Researcher: A methionine in a loop, just after two acidic residues, marks this site on a DUF5067 domain-containing protein from Vagococcus sp.

The target sequence is: VVKDSESSYDSSKRVLKSPTFELTFLSAELKKDIDGNDSWYVYANIKNLSKESITPDSIWNAYLKFSDKEKSDEALYQQVLPKKDLDGSEYKTAIDNMSKEIKPNETMKVGVFYALPKDKSIFLSVINEDMTVFHTEELSIPFK

The starting nanobody is: EVQLVESGGGLVQAGGSLRLSCVASGITFRLGVMAWYRQPPGNERDWVATIFADRPTYADSVKGRFTVSRDNAKNTLYLQMNSLEPEDTATYYCWDFSRQIWGQGTLVTVSS

Predicted starting complex, target first:
């Protein structure tokens, strides 16, 4: 018999804790890309609490949903930053880390990019292991 | 291209056991979140169990009777179903959260 803990989210510290990992949002920034379009960059640390390697994109795709509506079935589309905007940028390592393995007890800084107009409201939904949303909040950009 | 193929379904008496398999083809299993869902006849798909790394999670209705596991060397996800009840009759699907793909399903019928 395996005992499973529900995930929890601490809004004041921006920490998602699950039995398998701990994800801490570091910053969320609105910046212009090389073409002048508004871009939304989200950075986090992920610590692997399990006994096996895990990948950040597995966590992001399963446990987090960003949307422009408070209750939406649709997520904002994560975009792949074109090489011309990525190469040499300050974001490259964190974005590249999304597909890398985090070994047990290790922590990895990761980042994702969304192409959003700067005046859109952004909502975070946090998802449990049964695939239900257990927390939703509107995000301030930048994080306060 | 990744495909998920379930097998092991069939007809079983109440109280019996079955083991379902879900084999990933086209690539090796990566370190992702995998799940079992089931769809009873005429109903929506219901969550059964999730496994991420070494950590399984179960729906209350199957806890203690079902065990999810995986063998990464064989790219296979398993569901061991014990103490089956007629209410467990459903088509069982595996789901890969990282790649957002479903398997084709395998039918389990539990007779009284």
């Amino acid at each position: 018999v395996v005992k499973d803990s529900e995930s929890s989210y601490d809004s004041s510290k921006r920490v998602l804790k699950s039995p398998t990992f701990e994800l801490t949002f570091l910053s969320a920034e609105l910046k212009k890309d090389i073409d002048g379009n508004d871009s939304w960059y989200v950075y986090a640390n992920i610590k692997n609490l399990s006994k096996e390697s895990i990948t950040p994109d597995s966590i992001w795709n399963a446990y987090l949903k960003f949307s422009d509506k408070e209750k939406s079935d649709e997520a904002l589309y994560q975009q792949v930053l074109p090489k011309k905007d990525l190469d040499g940028s300050e974001y490259k390592t964190a974005i590249d880390n999304m597909s890398k393995e985090i070994k047990p007890n290790e922590t990895m800084k990761v980042g994702v990019f969304y192409a959003l107009p700067k005046d859109k409201s952004i909502f975070l939904s946090v998802i449990n292991e049964d695939m239900t949303v257990f927390h939703t909040e509107e995000l301030s950009i930048p994080f306060k | 291209e990744v495909q998920l193929v379930e097998s092991g379904g069939g007809l079983v008496q109440a109280g019996g056991s079955l083991r379902l398999s879900c084999v990933a083809s086209g690539i090796t299993f990566r370190l992702g979140v995998m799940a079992w869902y089931r769809q009873p006849p005429g109903n929506e798909r219901d969550w059964v169990a999730t496994i991420f790394a070494d950590r399984p999670t179960y729906a209350d209705s199957v806890k203690g009777r079902f065990t999810v596991s995986r063998d990464n060397a064989k790219n296979t996800l398993y569901l061991q179903m014990n103490s089956l009840e007629p209410e467990d009759t459903a088509t069982y699907y595996c789901w890969d959260f990282s790649r957002q793909i479903w398997g084709q399903g395998t039918l389990v019928t539990v007779s009284s």

Numbering runs sequentially along each chain, not by an antibody scheme. How does the nanobody sit?

Modeller: Its CDR2 covers the target's Pro19, Thr20 and neighbouring residues, CDR1 and CDR3 meet the helical stretch around Ala62, and the framework reaches Met131. Every structure and binding effect here is a model's prediction, presumably a reasonable guess, but never a measurement.

Researcher: Call the best nanobody so far the incumbent. What happens to it with valine 33 to leucine, arginine 55 to serine and phenylalanine 97 to tyrosine?

Modeller: A large predicted loss. The original side chains touch the target's Ala62, Pro19 and Met131, but this candidate has no reliable placement, so the cause is unclear.

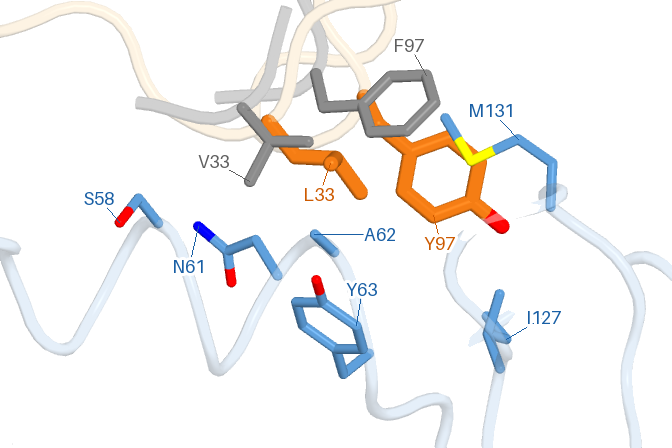
Phenylalanine 97 to tyrosine and valine 33 to leucine near target Ala62 and Met131, with old side chains gray, new ones orange and target residues blue. The close-ups each come from a single predicted structure, whose polar contacts are dashed; some don't hold up in repeat predictions, and the text doesn't count them.

Researcher: And arginine 30 to lysine with leucine 31 to glycine, in CDR1?

Modeller: The pair is predicted to boost binding greatly and becomes the incumbent. Leu31 makes a backbone hydrogen bond to target Ser58; Gly31 instead bonds to target Thr55, backbone to backbone, while the binder's Val33 takes over at Ser58. Lys30 only grazes Thr55. Glycine may let the loop approach closely, though this candidate cannot separate the substitutions.

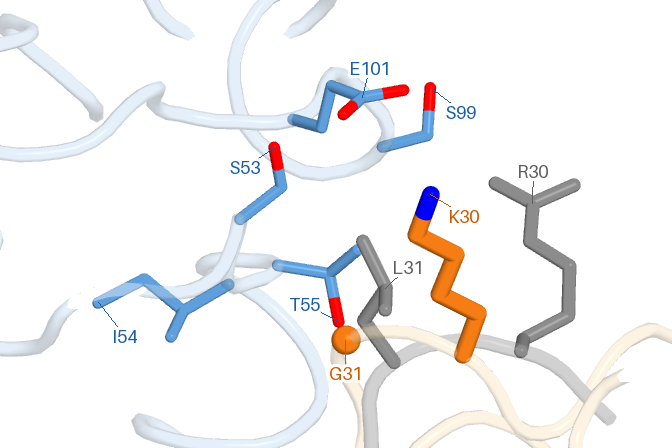
Leucine 31 to glycine and arginine 30 to lysine near target Thr55 and Glu101.

Researcher: What about glycine 31 to leucine, valine 33 to leucine and arginine 55 to proline?

Modeller: They are expected to hurt badly. Leu31 rests against target Thr55 without glycine's hydrogen bonds, Leu33 loosens its hold on target Ser58 and Ala62, and Pro55 gives up arginine's contacts with target Glu6 and Pro19. Any of these could matter.

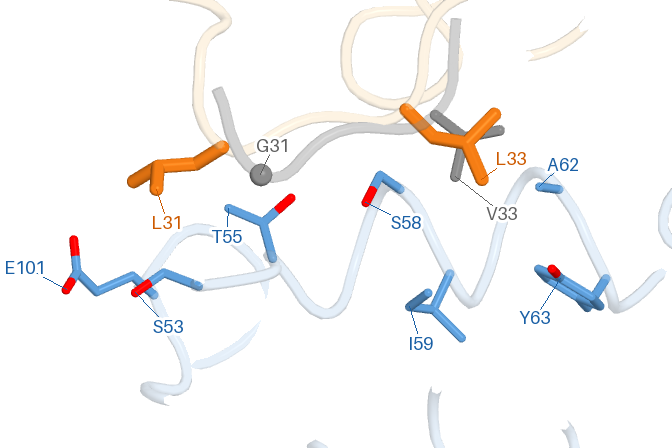
Valine 33 to leucine and glycine 31 to leucine near target Thr55, Ser58 and Ala62.

Researcher: Phenylalanine 52 to histidine, in CDR2?

Modeller: It is predicted to be harmless, with no clear gain, so the incumbent stays. Histidine keeps target Ile54 and Ile59, loses Phe21 and Tyr63, and hydrogen-bonds to Thr20. The polar contact may offset the lost packing.

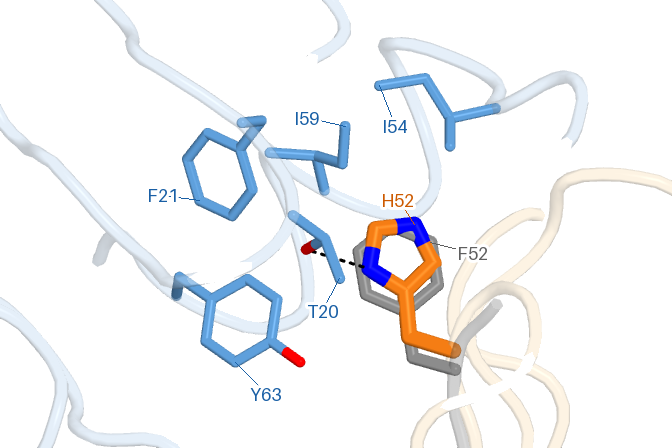
Phenylalanine 52 to histidine among target Thr20, Phe21, Ile54, Ile59 and Tyr63.

Researcher: How about glycine 31 to methionine, phenylalanine 97 to leucine and serine 98 to alanine?

Modeller: Together they are predicted to diminish binding sharply. Met31 has no lasting contact, Leu97 keeps target Met131 but loses Asn61 and Ala62, and Ala98 lacks the hydroxyl for bonding to target Asp57. CDR1 and CDR3 both lose contacts, so neither alone can be blamed.

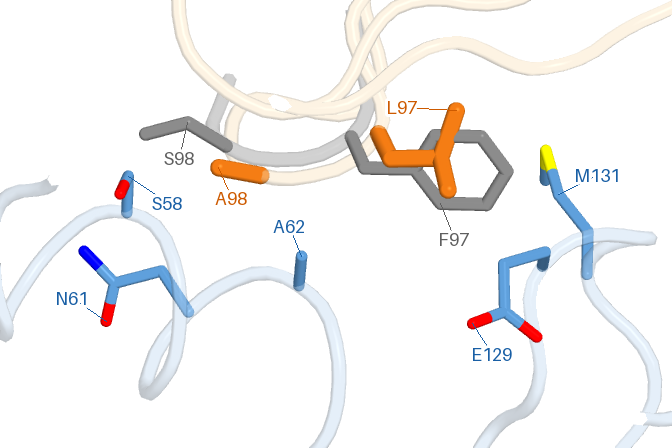
Phenylalanine 97 to leucine and serine 98 to alanine near target Asn61 and Met131, with the old binder overlaid on the new pose.

Researcher: Glycine 31 to asparagine, valine 33 to leucine and glutamine 100 to serine?

Modeller: The predicted loss is large. Asn31 bonds to target Glu52 instead of Thr55, and the shorter Ser100 hardly reaches target Asn61. Leu33 preserves valine's contacts, which points tentatively to the other substitutions.

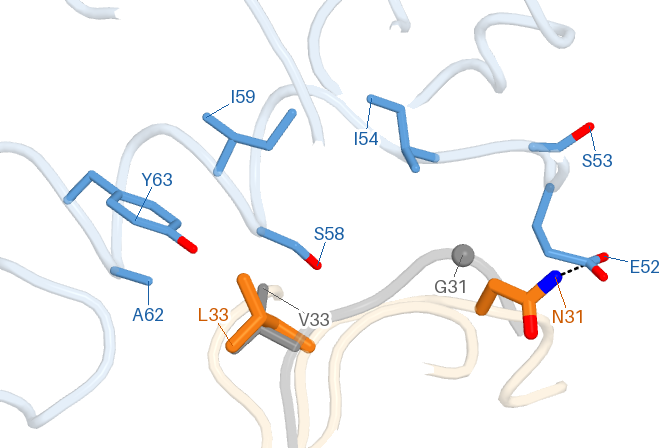
Valine 33 to leucine and glycine 31 to asparagine near target Glu52, Ser58 and Ala62.

Researcher: What does serine 98 to phenylalanine do in CDR3?

Modeller: It is predicted to be very harmful. The ring lies against target Asp57 but cannot replace serine's hydrogen bond to it. The binder's Val33 and Phe97 also lose backbone bonds, suggesting that the bulk disturbs the surrounding fit.

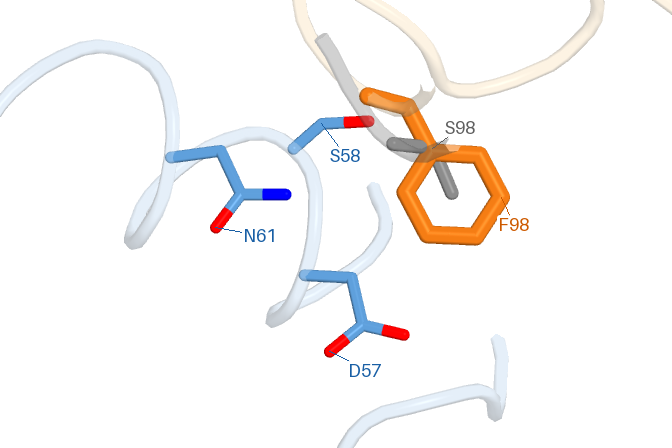
Serine 98 to phenylalanine beside target Asp57, Ser58 and Asn61.

Researcher: And lysine 30 to serine with phenylalanine 97 to isoleucine?

Modeller: Expect them to hurt considerably. Ser30, like lysine, only brushes the target. Ile97 still touches target Ala62 and Met131, but the backbone bond to Asn61 disappears, as does the bond from the binder's Ser98 to target Asp57.

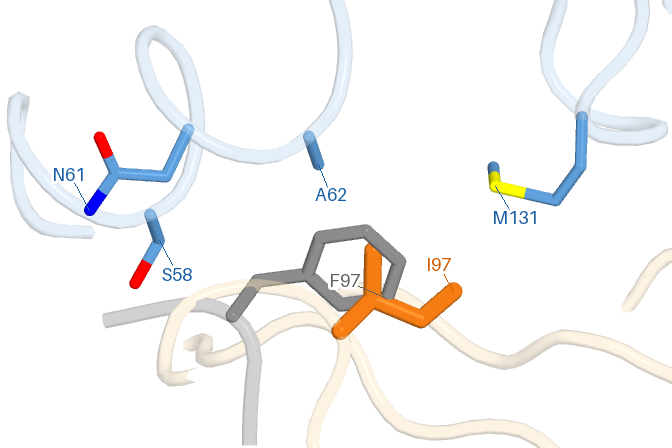
Phenylalanine 97 to isoleucine near target Asn61, Ala62 and Met131.

Researcher: Alanine 53 to arginine, proline 56 to glutamate and serine 98 to proline?

Modeller: A heavy predicted loss, with no dependable pose to interpret. The original Ala53 and Pro56 contribute little contact, whereas Ser98 bonds to target Asp57 and Asn61. Proline lacks both a hydroxyl and a backbone NH, but its role is only a guess.

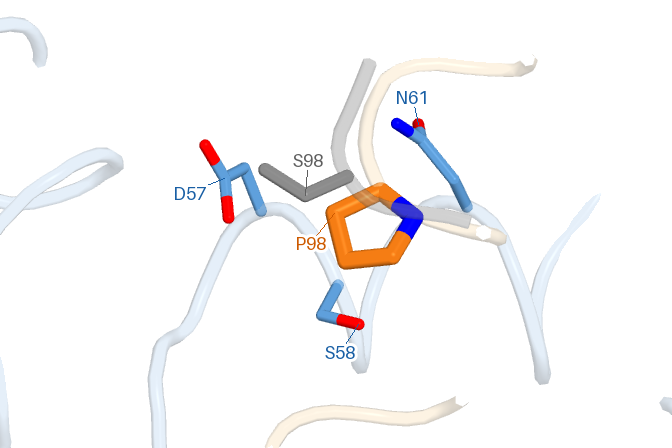
Serine 98 to proline near target Asp57, Ser58 and Asn61, with the variant overlaid on the earlier pose.

Researcher: What about phenylalanine 97 to isoleucine alone?

Modeller: That is predicted to diminish binding greatly. Contact with target Ala62 and Met131 survives, but the backbone bond to Asn61 goes again. Hydrophobicity seems insufficient; phenylalanine's shape may hold CDR3 against the helix.

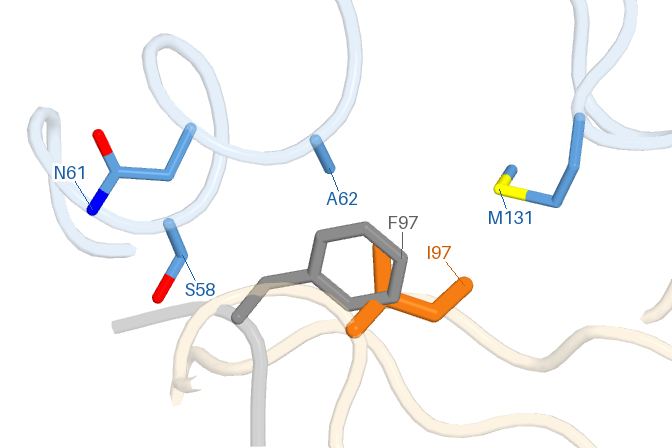
Phenylalanine 97 to isoleucine beside target Ser58, Asn61, Ala62 and Met131.

Researcher: And glycine 31 to leucine alone?

Modeller: It is expected to hurt severely. The pose shifts, the bonds to target Thr55 vanish, and the binder's Val33 leaves target Ser58. Since Lys30 is still present, this supports glycine as the main source of the earlier predicted gain.

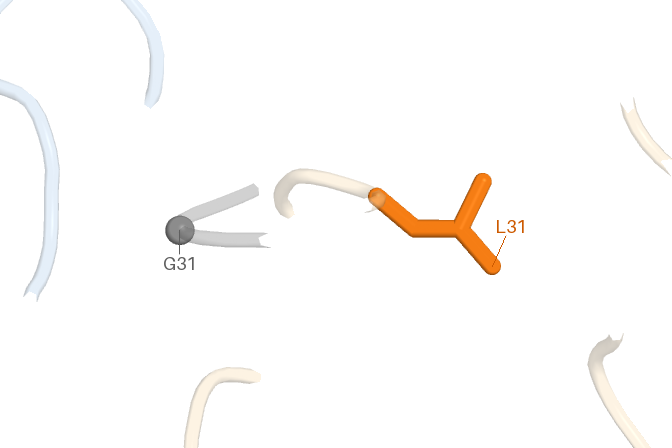
Glycine 31 to leucine, with the old binder overlaid on the new pose and no target residue near enough to draw.

Researcher: Glycine 31 to methionine by itself?

Modeller: This is predicted to be strongly harmful. Met31 reaches target Glu52 and Ser53, and its backbone bonds to Ser58, but Thr55 is lost. Every side chain tried here forfeits that pairing, suggesting it needs glycine's small size or backbone freedom.

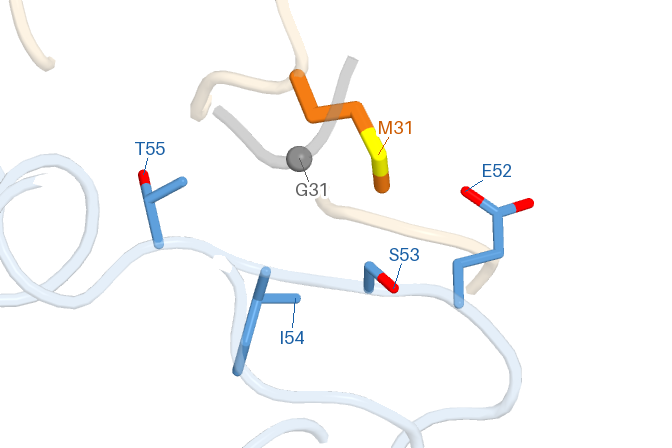
Glycine 31 to methionine near target Glu52, Ser53, Ile54 and Thr55.

Researcher: How does phenylalanine 52 to isoleucine fare?

Modeller: It is predicted to be helpful, and this candidate becomes the incumbent. Isoleucine keeps target Thr20, Phe21 and Ile59 while dropping Ile54 and Tyr63. Meanwhile the binder's Val33 gains target Ile59, and Phe97 gains target Ser58. A smaller hydrophobic side chain may let the neighbouring loops settle closer.

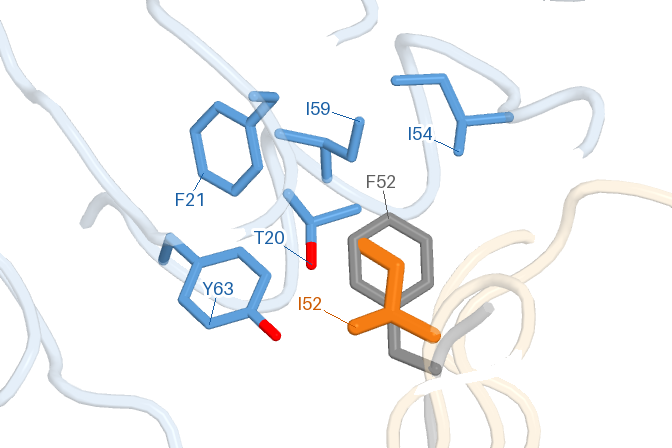
Phenylalanine 52 to isoleucine among target Thr20, Phe21, Ile59 and Tyr63.

Researcher: What about glycine 32 to asparagine, alanine 53 to glycine and arginine 55 to leucine?

Modeller: A predicted gain, so all three carry forward. Asn32 hydrogen-bonds to target Thr55, which Gly32 only skims. Leu55 gives up the salt bridge to target Glu6 but lies against both Pro19 and Thr20. Gly53, like alanine, makes only light contact, while the binder's Asp54 gains a bond to target Ser50. The credit cannot be divided from this candidate.

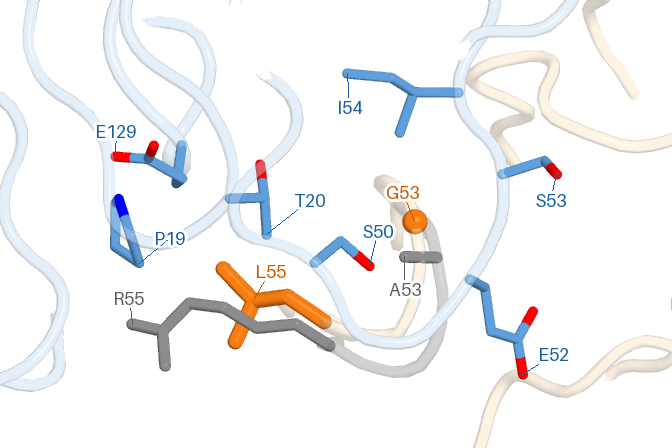
Arginine 55 to leucine and alanine 53 to glycine near target Pro19, Thr20 and Ser50.

Researcher: And glycine 53 to alanine?

Modeller: It is predicted to be neutral, leaving the incumbent in place. Alanine touches target Thr20, while the binder's Asp54 loses bonds to target Ser50 and Lys51. The previous predicted gain therefore probably owes more to Asn32, Leu55 or both.

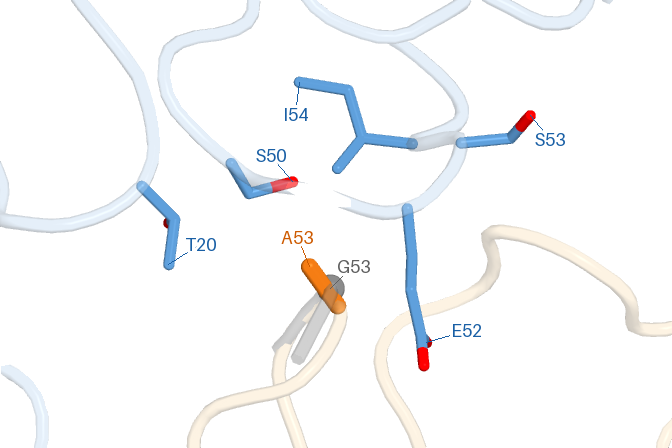
Glycine 53 to alanine near target Thr20, Ser50 and Glu52.

Researcher: Phenylalanine 97 to leucine?

Modeller: It is predicted to diminish binding substantially. Leucine touches target Ala62 and Met131 but loses Ser58 and the backbone bond to Asn61. The binder's Asn32 also lets go of target Thr55. As with isoleucine, an aliphatic side chain seems unable to stand in for the ring.

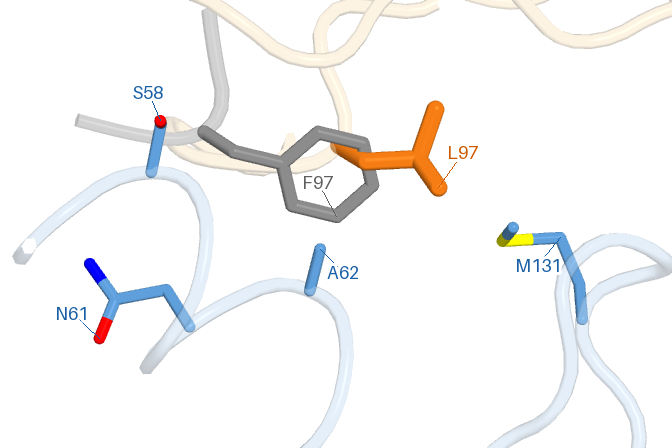
Phenylalanine 97 to leucine near target Ser58, Asn61, Ala62 and Met131.

Researcher: Which design is best overall?

Modeller: The incumbent, which carries Lys30, Gly31, Asn32, Ile52, Gly53 and Leu55. Its interface is confidently modelled, and it is predicted to bind far better than the starting nanobody.

Its sequence is: EVQLVESGGGLVQAGGSLRLSCVASGITFKGNVMAWYRQPPGNERDWVATIIGDLPTYADSVKGRFTVSRDNAKNTLYLQMNSLEPEDTATYYCWDFSRQIWGQGTLVTVSS

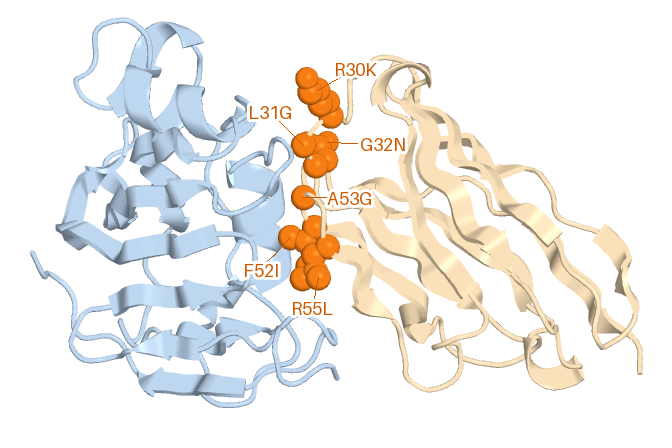
The final complex, with the target pale blue, the binder pale orange and side chains that differ from the start as orange spheres.

Researcher: So what does this target want from a binder?

Modeller: The predictions favor a close backbone approach to target Thr55, using glycine at binder position 31, with Asn32 supplying a further hydrogen bond. Along the target's Asp57 to Tyr63 helical stretch, they favor Phe97 for packing and a small, hydrogen-bonding Ser98. Val33 sits there too, though its replacement is never tested alone.

In CDR2, they favor a compact hydrophobic residue such as isoleucine at 52, accept glycine or alanine at 53, and tentatively support leucine at 55 over target Pro19 and Thr20. The binder's Trp47, Thr50 and Thr57 cover the target's Glu129 to Met131 loop but remain untested. The predictions argue against adding a side chain at 31, replacing the ring at 97 with an aliphatic group, or putting bulk at 98.